An antibody at this site on a DUF4351 domain-containing protein from Nostocales faces a mixed surface. Acidic side chains lie among alanines and aromatic rings on the target's helices, and a short polar tail ends the chain. The problem is to cover the nonpolar area without stranding the charged and polar groups around it.

Target sequence: MQIVTSWMQKGEKQGELKLLMRLLNRRLGEISPQLMGRIENLSTPELENLGEALLDFSSVADLEAWFENLS

Starting antibody Fv: VH: QVQLVQSGAEVKKPGASVKVSCKASGYTSKFHTDHWVRQAPGQGLEWMGRIKGYNGEIKYAPRLQDRVTMTRDTSTSTVYMELSSLRSEDTAVYYCARDAIPEEDYWGQGTTVTVSS VL: DVVMTQSPLSLPVTLGQPASISCKSSQSLVEENRPTRLNWFQQRPGQSPRRLIYEVSNRVSGVPDRFSGSGSGTDFTLKISRVEAEDVGVYYCMQRLGGLATFGQGTRLEIK

Co-folded model of the target and the binder:
Amino acid sequence: MQIVTSWMQKGEKQGELKLLMRLLNRRLGEISPQLMGRIENLSTPELENLGEALLDFSSVADLEAWFENLS
Amino acid sequence: QVQLVQSGAEVKKPGASVKVSCKASGYTSKFHTDHWVRQAPGQGLEWMGRIKGYNGEIKYAPRLQDRVTMTRDTSTSTVYMELSSLRSEDTAVYYCARDAIPEEDYWGQGTTVTVSS
Amino acid sequence: DVVMTQSPLSLPVTLGQPASISCKSSQSLVEENRPTRLNWFQQRPGQSPRRLIYEVSNRVSGVPDRFSGSGSGTDFTLKISRVEAEDVGVYYCMQRLGGLATFGQGTRLEIK
């Protein structure tokens, strides 16, 4: 059984976000402040989904389409 | 630059099924959505459902969900809509449409399906 | 089921005059953490539809600035500031709540 505290969950999300932003910047180049803000507001499952999807991104347009099609 | 080309017109009898194809050419994002929309003669647009390009997730219009099936063949960039148990009220032009972001809105030429006894 | 109701259903307009089309939804289209997904489409005679407006008020690239959208919640409006001959056609609002979609009945715009 895993026990997770709130600050451990916050740190885990921040670590995932930090890595994800590095990967996105490497794959797509500089991300607009608007898109960065939207990424920061994603839930942890959504961040992890984005982390998997970015492997298939070819341009910023793919990130925008991914956001448009979240639901 | 992107083109959606649909299969040709169909004439069917009540109770039959019809399957319409929509082949995409040109580049769009993998994270696109493909929609099917129909329009009966002299009537407005009716959304039938959509399938997501990336993961294949489908949603159907509740009114049609018992009779419509959407599928895709990613190797040929083709999506399909099949409507079963056809009635005269299903006579319409059937459109496929694709978007990835709202500014990228592409429509097929339409496929006329006529259901007559 | 979200029902979209347009008015008027038939809209004859003199060239150069403004036109206004109302679209009302049976429930609020507000979504948490994303823009309201209210769209306007145009279908010219004999053609496939095309999107004009997305997210209530944003024009698709290439759409003339005489088209504008507004509204919130359940009440939305498409305006054409000066109607031109090429604007003849049927206009549809469409909502995308919950990954489903429904169109309004359409408004047929004609030149008097």

All structures here are modeled, and every verdict on binding is a prediction drawn from them, not a measurement. Numbering runs sequentially along each chain, not by an antibody scheme. Antibody residues are marked heavy or light, and unmarked residues are the target's.

At the start, the heavy chain does most of the touching. CDR-H1 lies across the aromatic patch and its flanking aspartates, CDR-H2 reaches both Asp56 and the tail, and CDR-H3 follows the helix from Glu64 to Asn69. The light chain approaches near the target's C-terminus.

Light R37S shortens a CDR-L1 arginine that hydrogen-bonds to Ser71. This mutant's predicted affinity is lower than that of the starting design, which stays in place. The model finds no reliable placement for it, so any reason is tentative, but serine has neither the reach nor the positive charge that would suit this acidic region.

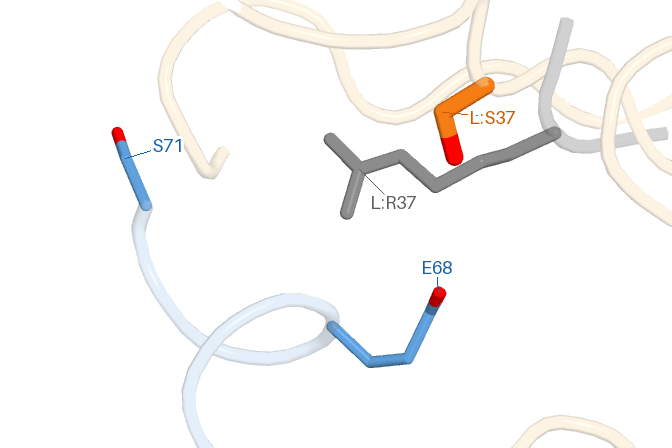
Light R37S is shown with the old side chain in gray, the new one in orange, and target Glu68 and Ser71 in blue. Here and below, any dashes link polar atoms that lie close in one sampled model; the discussion ignores those that don't recur across predictions.

Heavy I101F puts a ring in CDR-H3 where isoleucine rests against Glu64 and Ala65. The sequence containing it is predicted to bind more loosely, so isoleucine stays. The new contacts are uncertain, though a larger, rigid side chain may fit poorly so close to the helix.

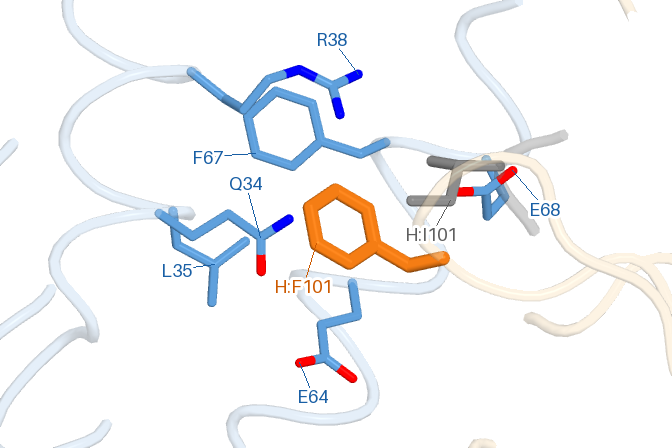
Heavy I101F, with the old binder laid onto the new pose, is shown near target Gln34, Leu35, Arg38, Glu64, Phe67 and Glu68.

Heavy F31M replaces the CDR-H1 ring that nestles among Ala53, Asp56, Phe57, Asp62, Ala65 and Trp66, at a residue whose backbone hydrogen-bonds to Asn69. Should this change be adopted, the target is expected to be held more weakly, and it is set aside. No dependable pose emerges. Methionine is nonpolar, but its flexible chain probably cannot stand in for a broad, flat ring.

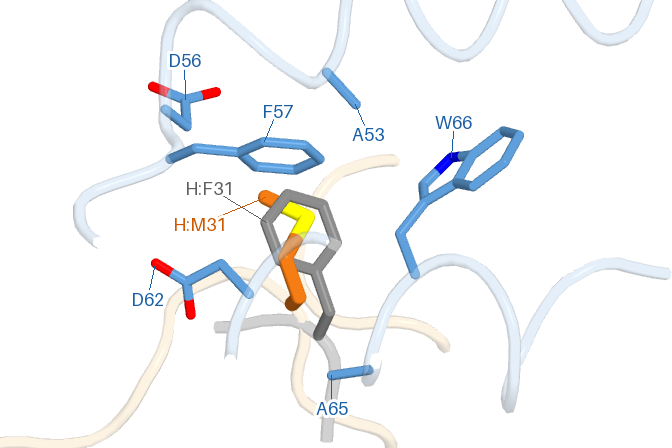
Heavy F31M is shown among target Ala53, Asp56, Phe57, Asp62, Ala65 and Trp66.

Heavy S29E alters the CDR-H1 serine that hydrogen-bonds to Asp62. Given this change, the mutant is expected to fall short of the starting design in binding, and serine remains. Its pose is unresolved, but repulsion between the new carboxylate and Asp62 is a plausible cause.

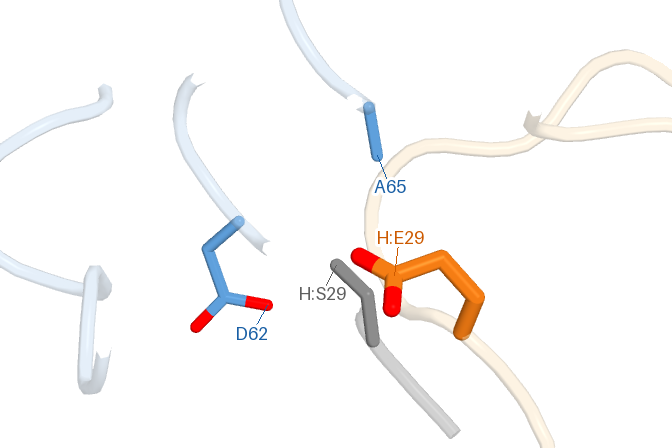
Heavy S29E is shown beside target Asp62 and Ala65.

Light R34H exchanges a CDR-L1 arginine that hydrogen-bonds to the backbone of Phe67. Predicted affinity is higher than at the start, making this the best design so far. The histidine only grazes Arg38, Phe67 and Glu68, but light Arg37 gains a hydrogen bond to the Glu68 backbone and light Arg96 gains one to Asn69. The benefit may be indirect, with a shorter side chain letting other residues settle against the target.

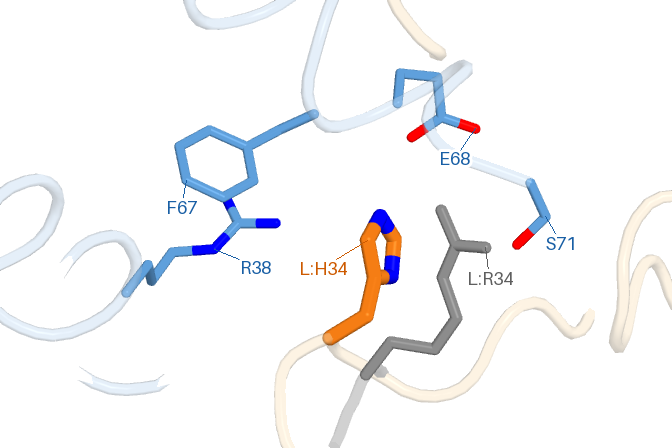
Light R34H is shown with target Arg38, Phe67, Glu68 and Ser71.

With light His34 carried forward, heavy Y54R replaces a CDR-H2 tyrosine that lies against Ala53 and Asp56 and hydrogen-bonds to the latter. This sequence is predicted to bind more loosely than the best design so far and is dropped. Arginine keeps the Ala53 contact and forms a salt bridge with Asp56, but no longer packs against it. An exposed charge pair may not repay the cost of desolvating and ordering a long side chain.

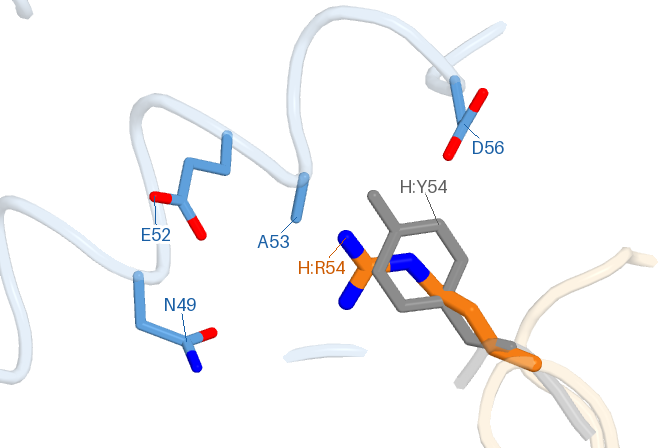
Heavy Y54R is shown with target Asn49, Glu52, Ala53 and Asp56.

Heavy T33E changes a CDR-H1 threonine that hydrogen-bonds to Asn69. Adopting it would weaken the predicted hold on the target, so threonine stays. Glutamate touches Asn69 without that bond, while light Arg96 loses its bond to Asn69 and heavy Lys52 its bond to the Ser71 backbone. The longer, charged side chain seems to disturb the polar network around the tail.

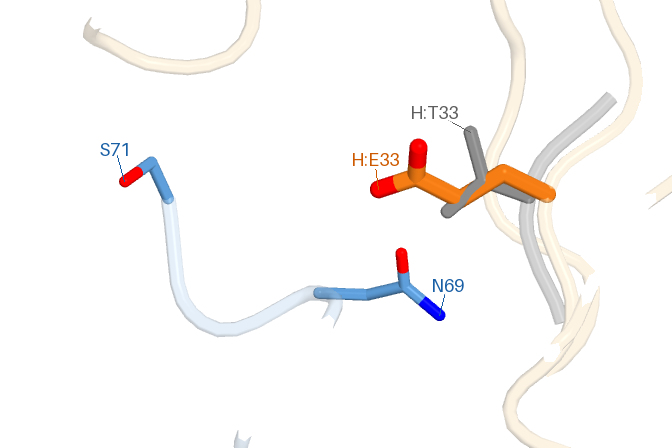
Heavy T33E is shown beside target Asn69 and Ser71.

Heavy F31Y adds a hydroxyl to the ring seated in the patch around Phe57 and Trp66. The mutant is expected to fall short of the best design so far in binding and is not kept. Tyrosine still meets Phe57, Ala65 and Trp66, but gives up Ala53, Asp56, Asp62 and the backbone bond to Asn69. Heavy Tyr54 also loses its Ala53 contact and Asp56 hydrogen bond, and heavy Arg50 its bond to the Ser71 backbone. Making room for the hydroxyl probably shifts the ring and the neighboring loop.

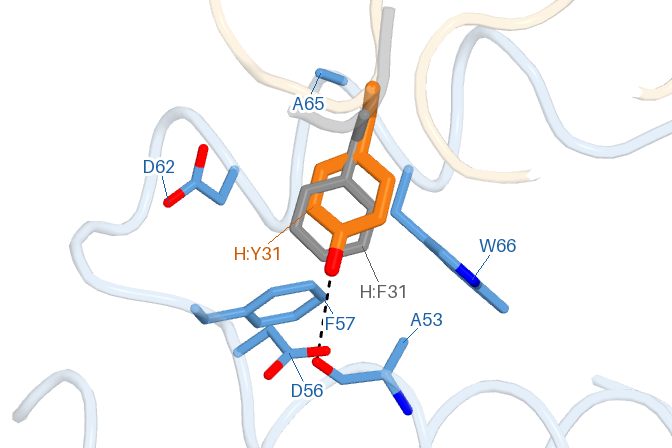
Heavy F31Y is shown among target Ala53, Asp56, Phe57, Asp62, Ala65 and Trp66.

Heavy F31V trades the same ring, with its contacts from Ala53 to Trp66, for a small branched side chain. Predicted affinity is far lower than that of the best design so far, and phenylalanine stays. The complex cannot be modeled with confidence, but valine is probably much too short to span the patch.

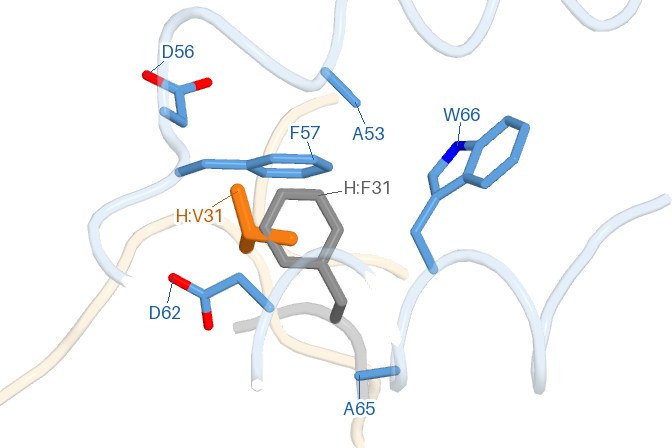
Heavy F31V is shown with target Ala53, Asp56, Phe57, Asp62, Ala65 and Trp66.

Light H34Y enlarges the residue that brushes Arg38, Phe67 and Glu68. The sequence containing it binds more loosely in the prediction, so histidine is retained. Tyrosine hydrogen-bonds to Glu46 and leans on Leu70. Light Asn33 switches its hydrogen bond from the backbone of Arg38 to that of Asn41, and heavy Lys52 loses its bond to the Ser71 backbone. The new contacts may cost more in rearrangement than they return.

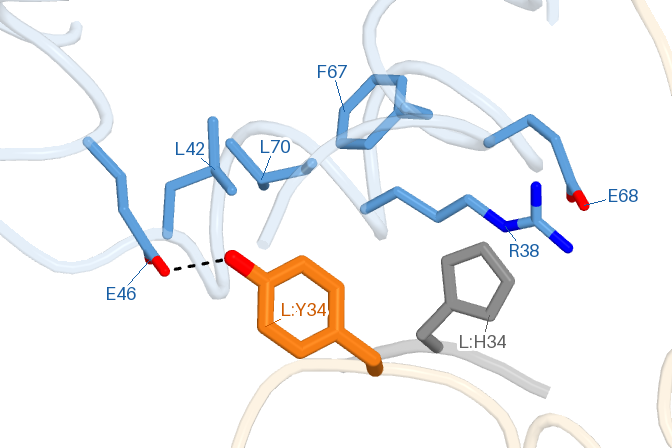
Light H34Y is shown with target Arg38, Leu42, Glu46, Phe67, Glu68 and Leu70.

Heavy K52V removes a CDR-H2 lysine that touches Asn69 and hydrogen-bonds to the backbones of Asn69 and Ser71. Should it be adopted, the target is predicted to be held about as tightly, and the best design so far is unchanged. Valine keeps only the packing against Asn69. Heavy Phe31 loses its Ala65 contact and Asn69 bond, and heavy Arg50 its Ser71 backbone bond. Heavy Tyr54, however, gains packing and a hydrogen bond with Trp66, which may offset those losses.

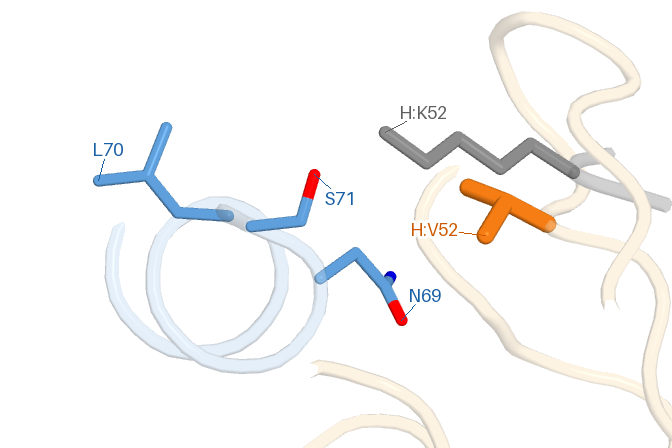
Heavy K52V is shown beside target Asn69, Leu70 and Ser71.

Heavy A100V adds bulk to a CDR-H3 residue whose backbone hydrogen-bonds to Asn69. Given this change, the mutant is expected to surpass the best design so far in binding, and it takes that place. The backbone bond persists and no new contact appears, so the contacts do not explain the gain. One possibility is that the branched side chain steadies the loop.

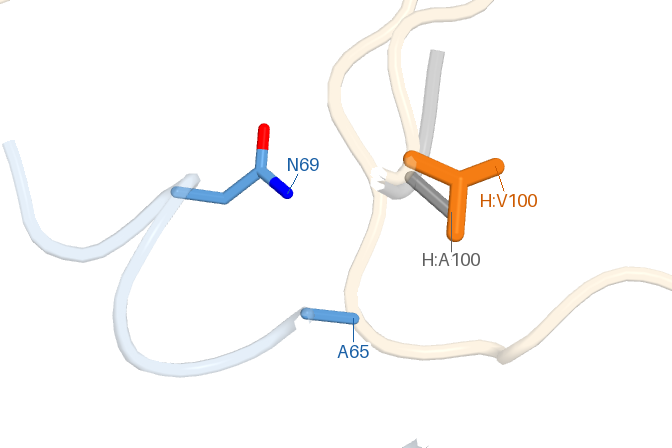
Heavy A100V is shown with target Ala65 and Asn69.

On that background, heavy D99H replaces a CDR-H3 aspartate that makes only glancing contact with Asn69. Predicted affinity is higher than that of the best design so far, and the change is carried forward. Histidine lies against Glu68 and hydrogen-bonds to it. It likely helps both by giving that glutamate a partner and by removing a negative charge near an acidic surface.

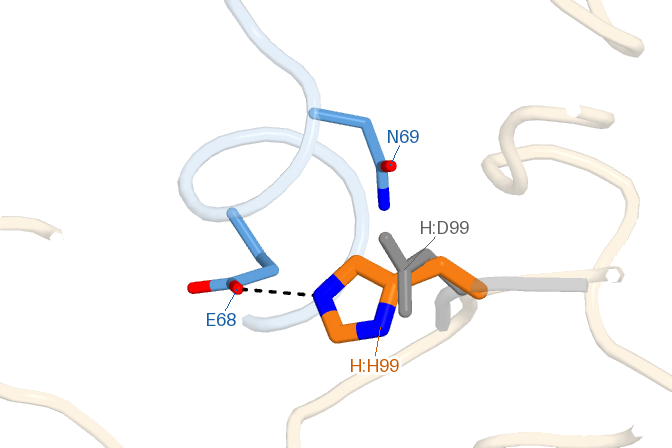
Heavy D99H is shown beside target Glu68 and Asn69.

Heavy Y54D replaces the tyrosine that now hydrogen-bonds to the Glu52 backbone as well as engaging Ala53 and Asp56. This sequence is predicted to bind with roughly unchanged tightness, and tyrosine is kept. Aspartate merely skims Trp66. The contacts do not account for such tolerance, especially as arginine fares worse on an earlier background. Simple charge matching appears to be a poor guide at this position.

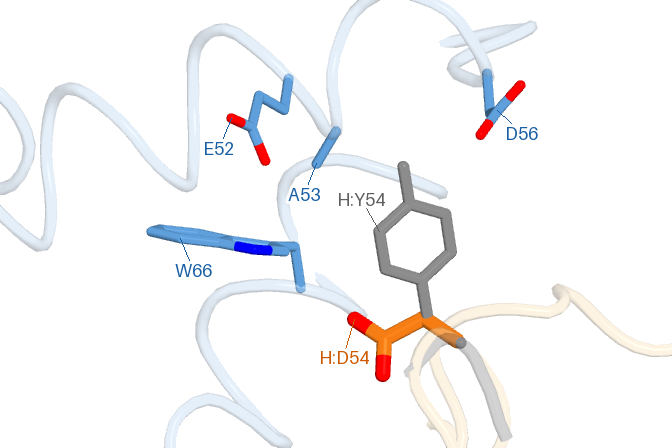
Heavy Y54D is shown with target Glu52, Ala53, Asp56 and Trp66.

Heavy F31L substitutes leucine for the ring that contacts Ala53, Asp56, Phe57, Asp62, Ala65 and Trp66. Were it adopted, the predicted hold on the target would be far weaker, so it is left out. Leucine retains Phe57, Ala65, Trp66 and the backbone bond to Asn69, but misses Ala53, Asp56 and Asp62. Heavy Tyr54 stops packing against Asp56, while light Asn33 picks up contact with Arg38. Together with the other substitutions here, this suggests that the patch needs phenylalanine's shape as well as its hydrophobicity.

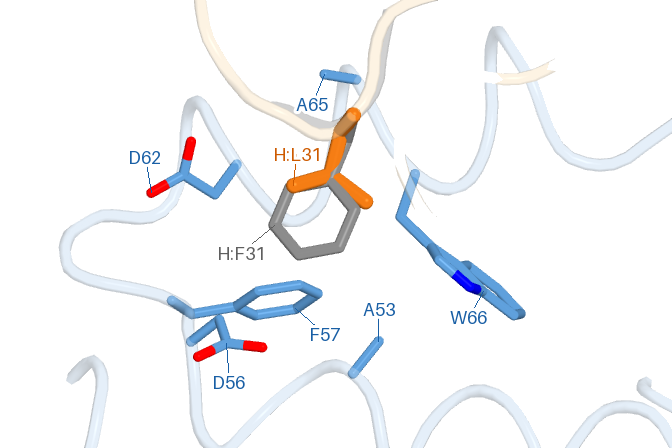
Heavy F31L is shown among target Ala53, Asp56, Phe57, Asp62, Ala65 and Trp66.

The best design overall is light R34H + heavy A100V + heavy D99H. It is predicted to bind far better than the start, and its interface is modeled with confidence.

Final sequence: VH: QVQLVQSGAEVKKPGASVKVSCKASGYTSKFHTDHWVRQAPGQGLEWMGRIKGYNGEIKYAPRLQDRVTMTRDTSTSTVYMELSSLRSEDTAVYYCARHVIPEEDYWGQGTTVTVSS VL: DVVMTQSPLSLPVTLGQPASISCKSSQSLVEENHPTRLNWFQQRPGQSPRRLIYEVSNRVSGVPDRFSGSGSGTDFTLKISRVEAEDVGVYYCMQRLGGLATFGQGTRLEIK

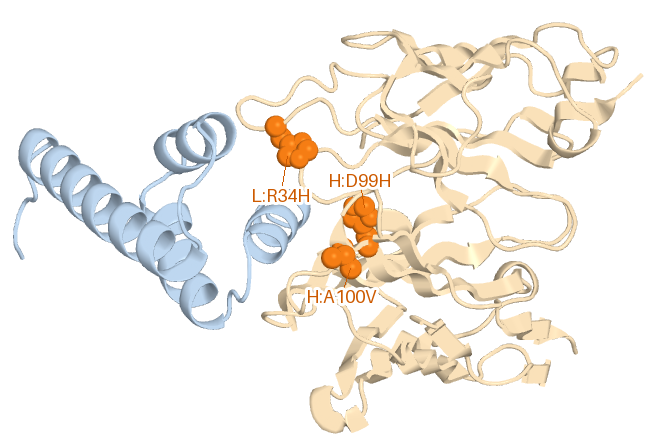
The whole final complex is shown with the target in pale blue, the binder in pale orange, and the side chains that differ from the start as orange spheres.

The predictions favor a binder anchored by phenylalanine at heavy 31, spread across the patch around Phe57, Ala65 and Trp66. Methionine and tyrosine are poorer there, and valine and leucine much poorer. Beside this anchor, small hydroxyl side chains at heavy 29 and heavy 33 serve Asp62 and Asn69, and glutamate is best avoided at both. Heavy Lys30 pairs with Asp56, though no mutant tests it.

The other center of the modeled interface is Glu68 and Asn69. In the final design, Glu68 is met by heavy His99 and heavy Pro102 and by salt bridges from light Arg37 and light Arg96, with the like charge of light Glu55 still nearby. The predictions prefer histidine to aspartate at heavy 99, valine to alanine at heavy 100, isoleucine to phenylalanine at heavy 101, and arginine to serine at light 37. At light 34 they favor a compact histidine over longer side chains, even ones that make hydrogen bonds of their own. Heavy 52 tolerates valine and heavy 54 aspartate, but arginine at heavy 54 is disfavored, so the target's acidity alone is no reason to add positive charge.